Biochemist: A methionine lies among tyrosines on the strands of our target, the antitoxin YwqK from Chlamydiota.

The target sequence is: MKDIKVYKLDKNELIIFDPELHLDLKSDLKIEEKHEYYDDKKIQATMCYHENLLHGPATFYSAVGNVLSITWFFMGKRNGRVYRYYNSSKRYSKEIYINDLLEGEQKYFFEDGTKKTVMNYKDGVLDGEVLLFFENSSIKRHLIFKNGEKLQDKIFDESGKVLDESKFAL

The starting 66-residue minibinder is: MKENFNEGFFEFEEKIKKKAKKLMKGMSEVEKQKLEDFVDLLFEMGLGESAEESLEKQAKEIRKRR

This is the structural model for those sequences.
Amino acid sequence: MKDIKVYKLDKNELIIFDPELHLDLKSDLKIEEKHEYYDDKKIQATMCYHENLLHGPATFYSAVGNVLSITWFFMGKRNGRVYRYYNSSKRYSKEIYINDLLEGEQKYFFEDGTKKTVMNYKDGVLDGEVLLFFENSSIKRHLIFKNGEKLQDKIFDESGKVLDESKFAL
Amino acid sequence: MKENFNEGFFEFEEKIKKKAKKLMKGMSEVEKQKLEDFVDLLFEMGLGESAEESLEKQAKEIRKRR
Repeated sequence: MKDIKVYKLDKNELIIFDPELHLDLKSDLKIEEKHEYYDDKKIQATMCYHENLLHGPATFYSAVGNVLSITWFFMGKRNGRVYRYYNSSKRYSKEIYINDLLEGEQKYFFEDGTKKTVMNYKDGVLDGEVLLFFENSSIKRHLIFKNGEKLQDKIFDESGKVLDESKFAL
Repeated sequence: MKENFNEGFFEFEEKIKKKAKKLMKGMSEVEKQKLEDFVDLLFEMGLGESAEESLEKQAKEIRKRR
């Protein structure tokens, strides 16, 4: 299940945990925004709370002010997207958590924006395909997992030739 | 950048290796090799903060299978 749930809290407000859908609360639900600072008083982190639990986005910054990561929380647990960035502000990763566990498709990128790794999780363990790519976008390694058990592991050269292949029984 | 990468990457690697060693206590040699192979995969995949959690869950799955 990869859907981000939309639900109402007490007082009939909708909370949305998809980073493309703002946690823009329109009720009297109180969200407190708090900041952490570097020694020179530049913002290091901006975090959102409801009643002392992380709730909504948490954003972390480099010492020069670039966004390094954004993590969405629901009532103290990671729940929704996590974005991470290179110091150049290019995408480093796009991750999904449900209830503090990695869930679904996680993507990591080279700094030029091409895919580096795609991996699939269910309930915090690898389940499904894991793909690693060369910088020329050809497949470097293709693994298949089931409930954390490696079932297949194929290794390729940059031209697409299979260099090694292993298959395993559960 | 090179030195910062080496220092940060070195500390990350040492943290993960230390955690894996603790998780290997009581494992058979086959189970240890599976977890060591998984650690190598984690480093190749580029996982940062998520690596420790993934490692812990993987060790549990290895123990279940014997």

How do they meet?

Structural biologist: The binder's second and third helices and their connecting loop lie against those strands, covering that methionine, Met119. All structures and binding effects here are computed, not measured, and reflect how a structure prediction model rates the interface.

Biochemist: What does the first trial, S50F+R65N, do?

Structural biologist: In the binder's third helix, Ser50 hydrogen-bonds to target Glu95 and Tyr97, while Arg65 pairs with target Glu149 and bonds to the Asn147 backbone. Predicted binding is far weaker. No reliable pose emerges; crowding or lost polar contacts could be responsible.

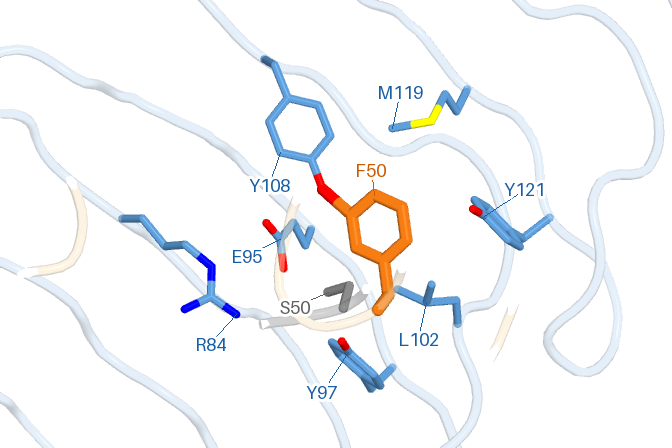
S50F near target Glu95 and Tyr97, with the old side chain gray, the new orange and target residues blue. These views use one predicted model apiece and draw its polar contacts as dashes; the discussion ignores those that don't recur across predictions.

Biochemist: And K34R+E53K?

Structural biologist: Binder Lys34 grazes target Glu149, and binder Glu53 forms a salt bridge with target Arg78. This is a much poorer predicted binder, with no dependable placement. I suspect repulsion from Arg78, though neither mutation is isolated.

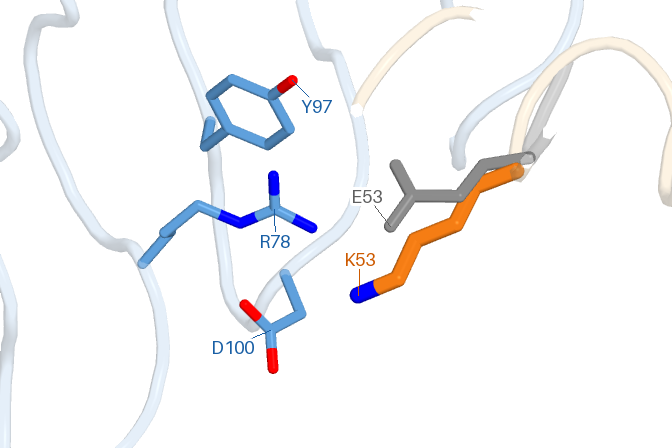
E53K beside target Arg78 and Tyr97.

Biochemist: What about L41A, in the second helix?

Structural biologist: The leucine rests against target Leu143 and Phe145. The variant is far inferior by the score. Its pose is uncertain, but alanine probably leaves that hydrophobic patch uncovered.

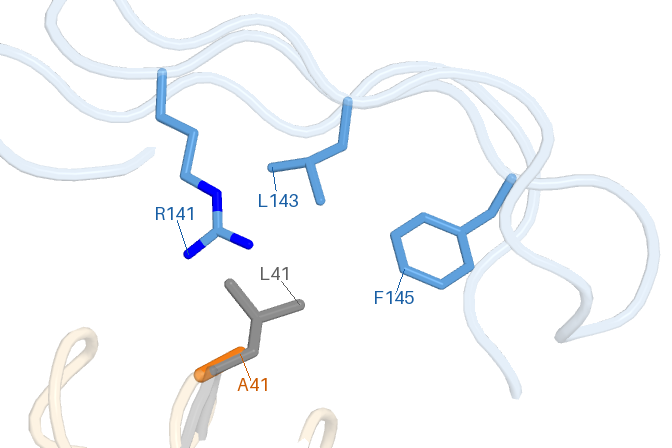
L41A overlaid on the earlier pose, with target Leu143 and Phe145.

Biochemist: How does K34T+S50Y fare?

Structural biologist: It replaces the lysine near target Glu149 and the serine bonded to target Glu95 and Tyr97. The modelled interaction gets much weaker, without a convincing pose. Both aromatic replacements for serine may be too bulky, although each comes with another mutation.

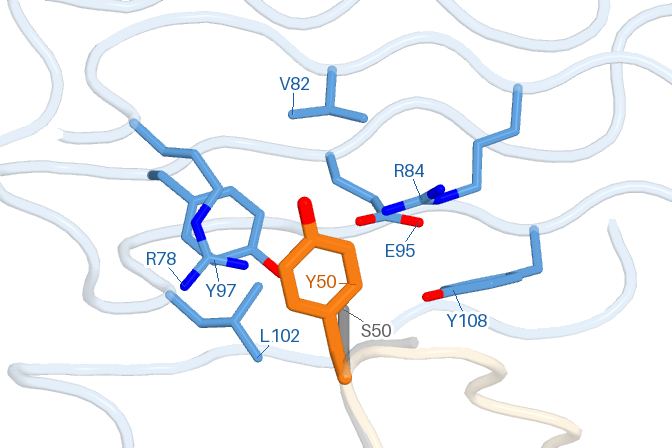
S50Y overlaid on the earlier pose, with target Glu95 and Tyr97.

Biochemist: And E61D?

Structural biologist: Binder Glu61, in the third helix, leans on target Val125. Predicted binding becomes far weaker. No trustworthy pose results, and that modest contact does not explain so large an effect.

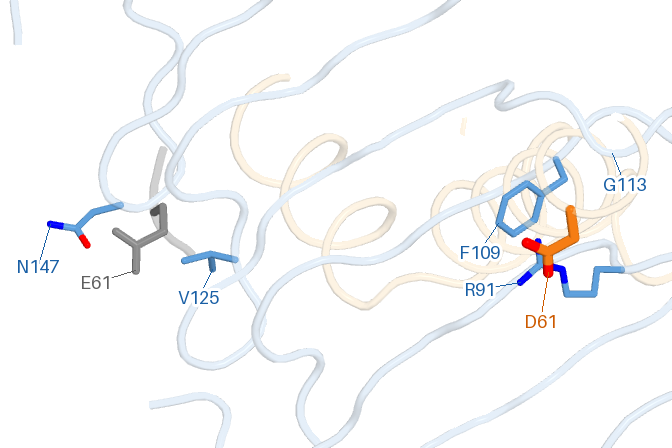
E61D overlaid on the earlier pose, with target Val125 and Asn147.

Biochemist: What happens with E49H?

Structural biologist: Binder Glu49 lies against target Arg84 in a salt bridge. Predicted binding is about the same, so the starting design remains the running best. Histidine still touches Arg84, suggesting the charge pairing is dispensable.

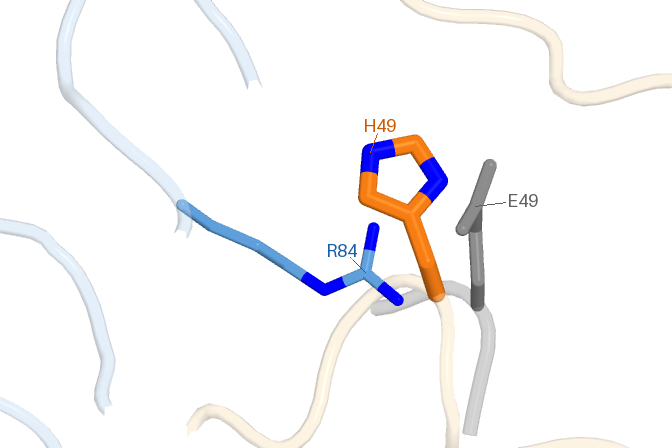
E49H beside target Arg84.

Biochemist: And F38Y+K57N?

Structural biologist: Binder Phe38 sits on target Leu126, and binder Lys57 lies along target Gly124 and Val125. Predicted binding is stronger, making this the running best. Tyrosine keeps the leucine contact, while asparagine hydrogen-bonds to the Gly124 backbone. That bond may help, but this trial alone cannot assign credit.

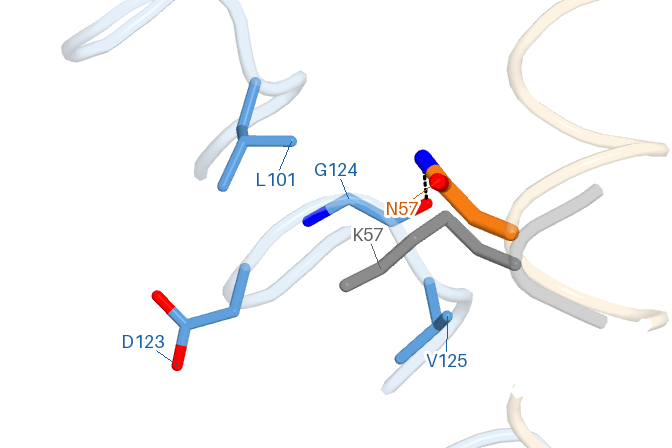
K57N beside target Gly124 and Val125.

Biochemist: From there, what does N57D+E61P do?

Structural biologist: Binder Asn57 has that backbone bond, while Glu61 now only brushes target Val125 and Asn147. The result is a poorer predicted binder. Aspartate meets target Leu101, proline finds no lasting partner, and the binder shifts, losing hydrogen bonds to target Thr117 and Tyr92. Proline may distort the helix, and aspartate lacks asparagine's hydrogen-bond donor.

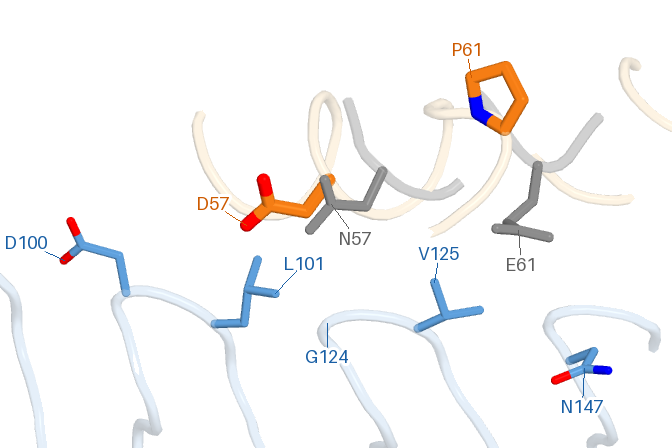
N57D+E61P near target Leu101, Gly124 and Val125.

Biochemist: What about M1V+M45L?

Structural biologist: Binder Met1 has no consistent partner; Met45 touches target Thr117 and Met119, its backbone bonding to the threonine. The modelled interaction is essentially unchanged, and neither mutation is kept. Valine skims target Phe60, while leucine preserves the Met45 contacts and adds target Leu132, so either hydrophobic side chain seems to fit.

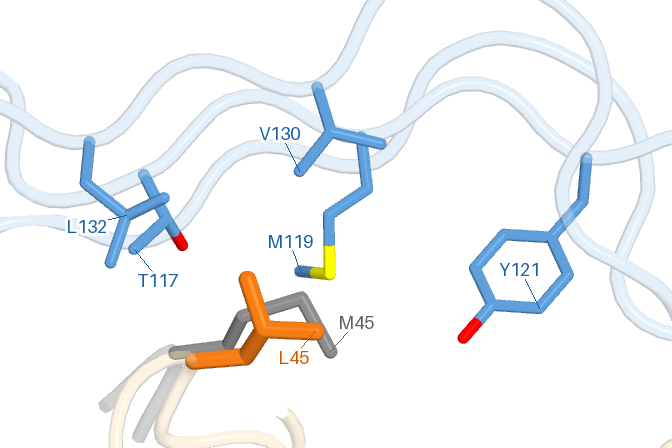
M45L among target Thr117, Met119 and Leu132.

Biochemist: And N57L?

Structural biologist: The asparagine bonds to the backbone of target Gly124. Leucine is inferior by the score. It still touches Gly124, but its side chain cannot hydrogen-bond, which probably accounts for the drop.

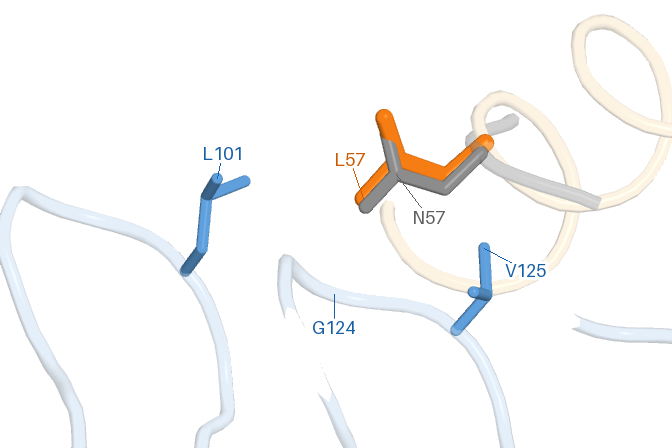
N57L beside target Gly124 and Val125.

Biochemist: How about R65S?

Structural biologist: The arginine engages target Glu149 and the Asn147 backbone. With serine, predicted binding is weaker. Serine makes no persistent contact, presumably being too short, and a new bond from binder Glu53 to target Tyr97 apparently cannot compensate.

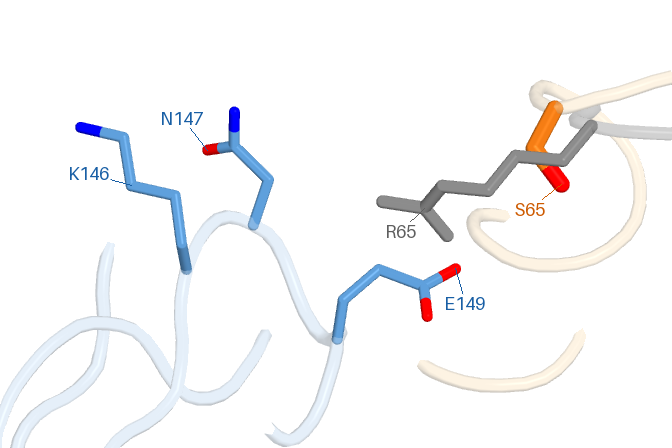
R65S near target Asn147 and Glu149.

Biochemist: What does the reversion N57K show?

Structural biologist: It removes the asparagine bonded to target Gly124 while keeping binder Tyr38. The modelled interaction gets weaker. Lysine lies along target Gly124 and Val125 and bonds to the Asp123 backbone instead. This isolates a benefit from asparagine, probably its Gly124 bond, and leaves Tyr38's contribution unsettled.

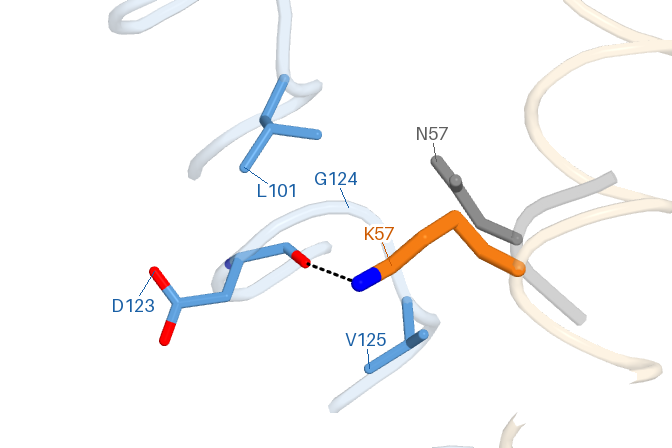
N57K near target Asp123, Gly124 and Val125.

Biochemist: And E44Q?

Structural biologist: Binder Glu44, in the second helix, touches target Leu132 and pairs with Arg141. Glutamine gives a far poorer predicted binder, with no reliable pose. Since the shape hardly changes, negative charge beside target Lys140 and Arg141 is probably what matters.

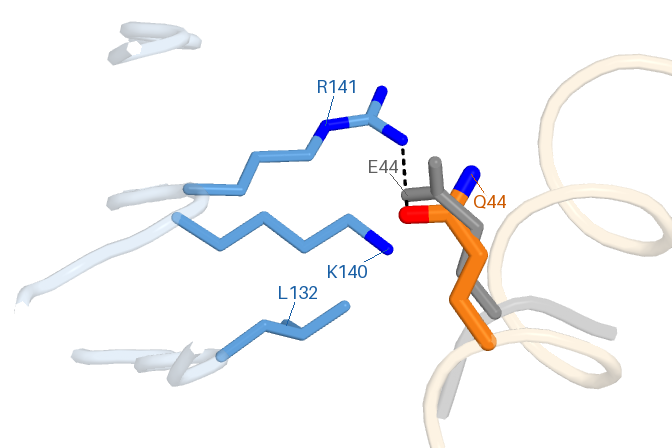
E44Q near target Leu132, Lys140 and Arg141.

Biochemist: What about G48W, in the connecting loop?

Structural biologist: The glycine only just reaches target Tyr92. Predicted binding is weaker with tryptophan, which makes no better contact there. Binder Glu44 gains a salt bridge to target Lys140, but binder Leu47 leaves target Met119. Perhaps the turn needs glycine's flexibility.

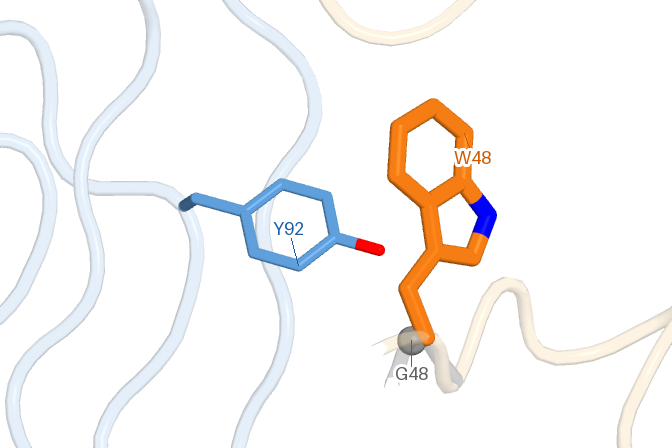
G48W beside target Tyr92.

Biochemist: And next door, L47M?

Structural biologist: The leucine nestles against target Tyr108 and Met119. This variant is superior by the score and becomes the running best. Methionine keeps both contacts and adds target Tyr121, while binder Glu53 gains a bond to target Tyr97. The longer, flexible side chain likely fills this hydrophobic patch better.

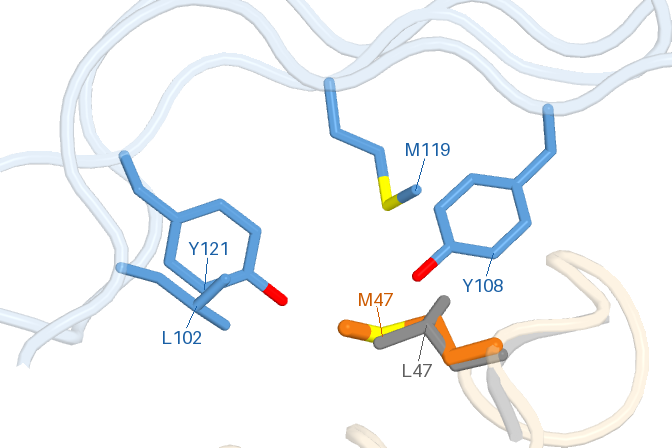
L47M among target Tyr108, Met119 and Tyr121.

Biochemist: How does E44Y+E61Y fare?

Structural biologist: Binder Glu44 touches target Leu132 and pairs with Lys140 and Arg141; binder Glu61 rests on target Val125. The modelled interaction gets far weaker, leaving the placement uncertain. Losing the salt bridges would fit the E44Q result, but either tyrosine could contribute.

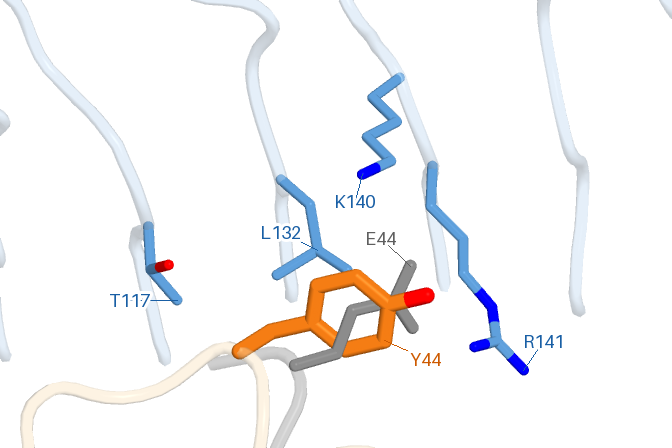
E44Y near target Lys140 and Arg141.

Biochemist: And S50D+N57S?

Structural biologist: The old serine bonds to target Glu95 and Tyr97, the asparagine to target Gly124. The pair is inferior by the score. Aspartate forms a salt bridge with target Arg84, the new serine has no stable contact, and the binder shifts, losing bonds to target Thr117 and Tyr92. Repulsion from Glu95 and the missing Gly124 bond are both plausible causes.

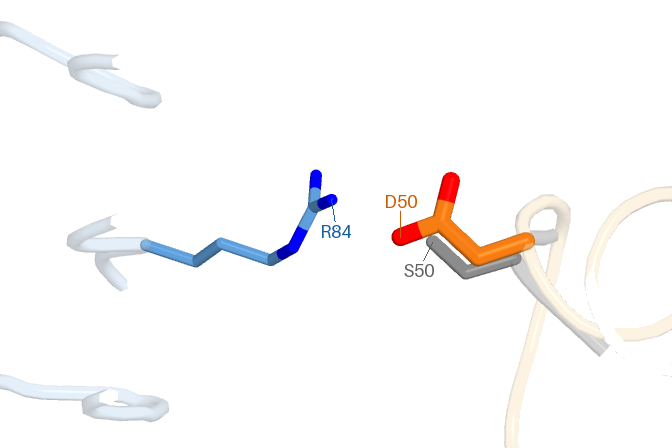
S50D beside target Arg84, with the old binder overlaid on the new pose.

Biochemist: What about S50N alone?

Structural biologist: Again the serine's partners are target Glu95 and Tyr97. Predicted binding is weaker. Asparagine keeps both and adds bonds to target Arg84 and Tyr108, yet binder Glu53 loses target Tyr97, and binder Ser54 no longer packs against target Tyr121. The larger side chain seems to gain its bonds at its neighbours' expense.

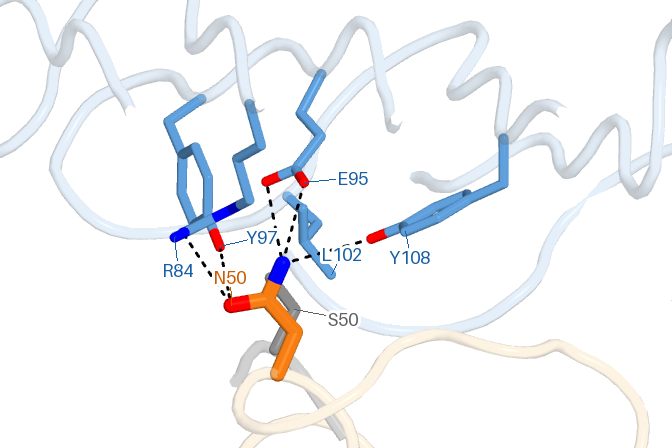
S50N among target Arg84, Glu95, Tyr97 and Tyr108.

Biochemist: And E53D?

Structural biologist: The glutamate pairs with target Arg78, and both touches and hydrogen-bonds to target Tyr97. Aspartate makes a better predicted binder and is kept. The salt bridge and hydrogen bond survive, binder Met45 reaches target Leu132, and the binder's Met47 backbone bonds to target Tyr108, though binder Glu61 leaves target Val125. The shorter acid may let the loop settle closer.

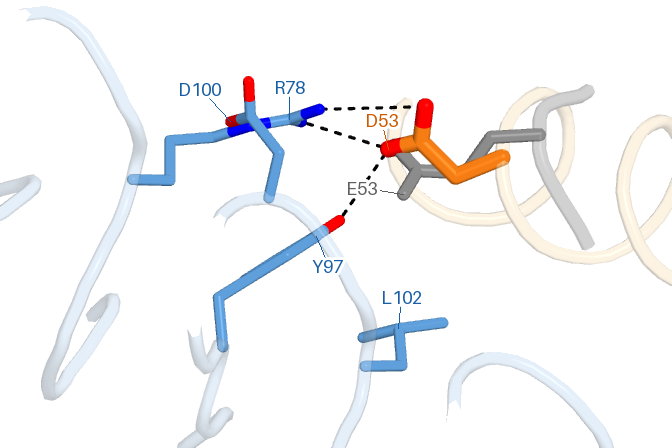
E53D beside target Arg78 and Tyr97.

Biochemist: Which design is best overall?

Structural biologist: The one carrying F38Y+L47M+E53D+K57N, whose predicted binding is far stronger than the starting design's.

Its sequence is: MKENFNEGFFEFEEKIKKKAKKLMKGMSEVEKQKLEDYVDLLFEMGMGESAEDSLENQAKEIRKRR

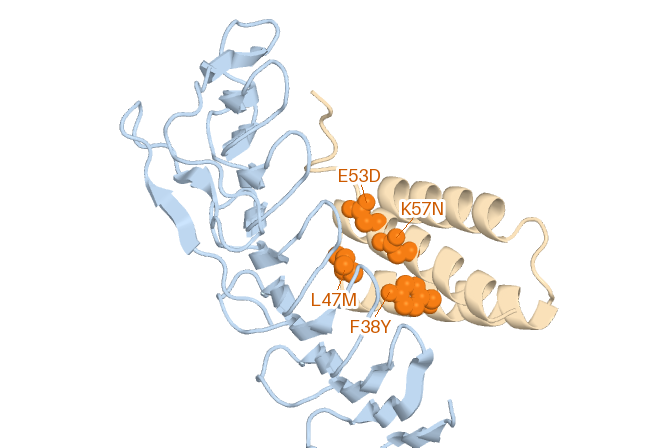
The final complex, with the target pale blue, the binder pale orange and the mutated side chains as orange spheres.

Biochemist: So what does this target want from a binder?

Structural biologist: The predictions favor a hydrophobic centre: binder Leu41 on target Leu143 and Phe145, methionine or leucine at binder position 45 over target Met119, and binder Met47 reaching target Tyr108 and Tyr121.

Around it they favor complementary charges, with binder Glu44 facing target Lys140 and Arg141, binder Asp53 facing target Arg78, and binder Arg65 facing target Glu149. Compact polar side chains complete the fit: binder Ser50 for target Glu95 and Tyr97, and binder Asn57 for the target's Gly124 backbone.

On the binder, position 49 tolerates histidine, but the predictions argue against trimming Leu41 or Arg65, neutralizing Glu44, enlarging Ser50 or putting tryptophan at Gly48. They also favor keeping Glu61, although its contacts do not reveal why.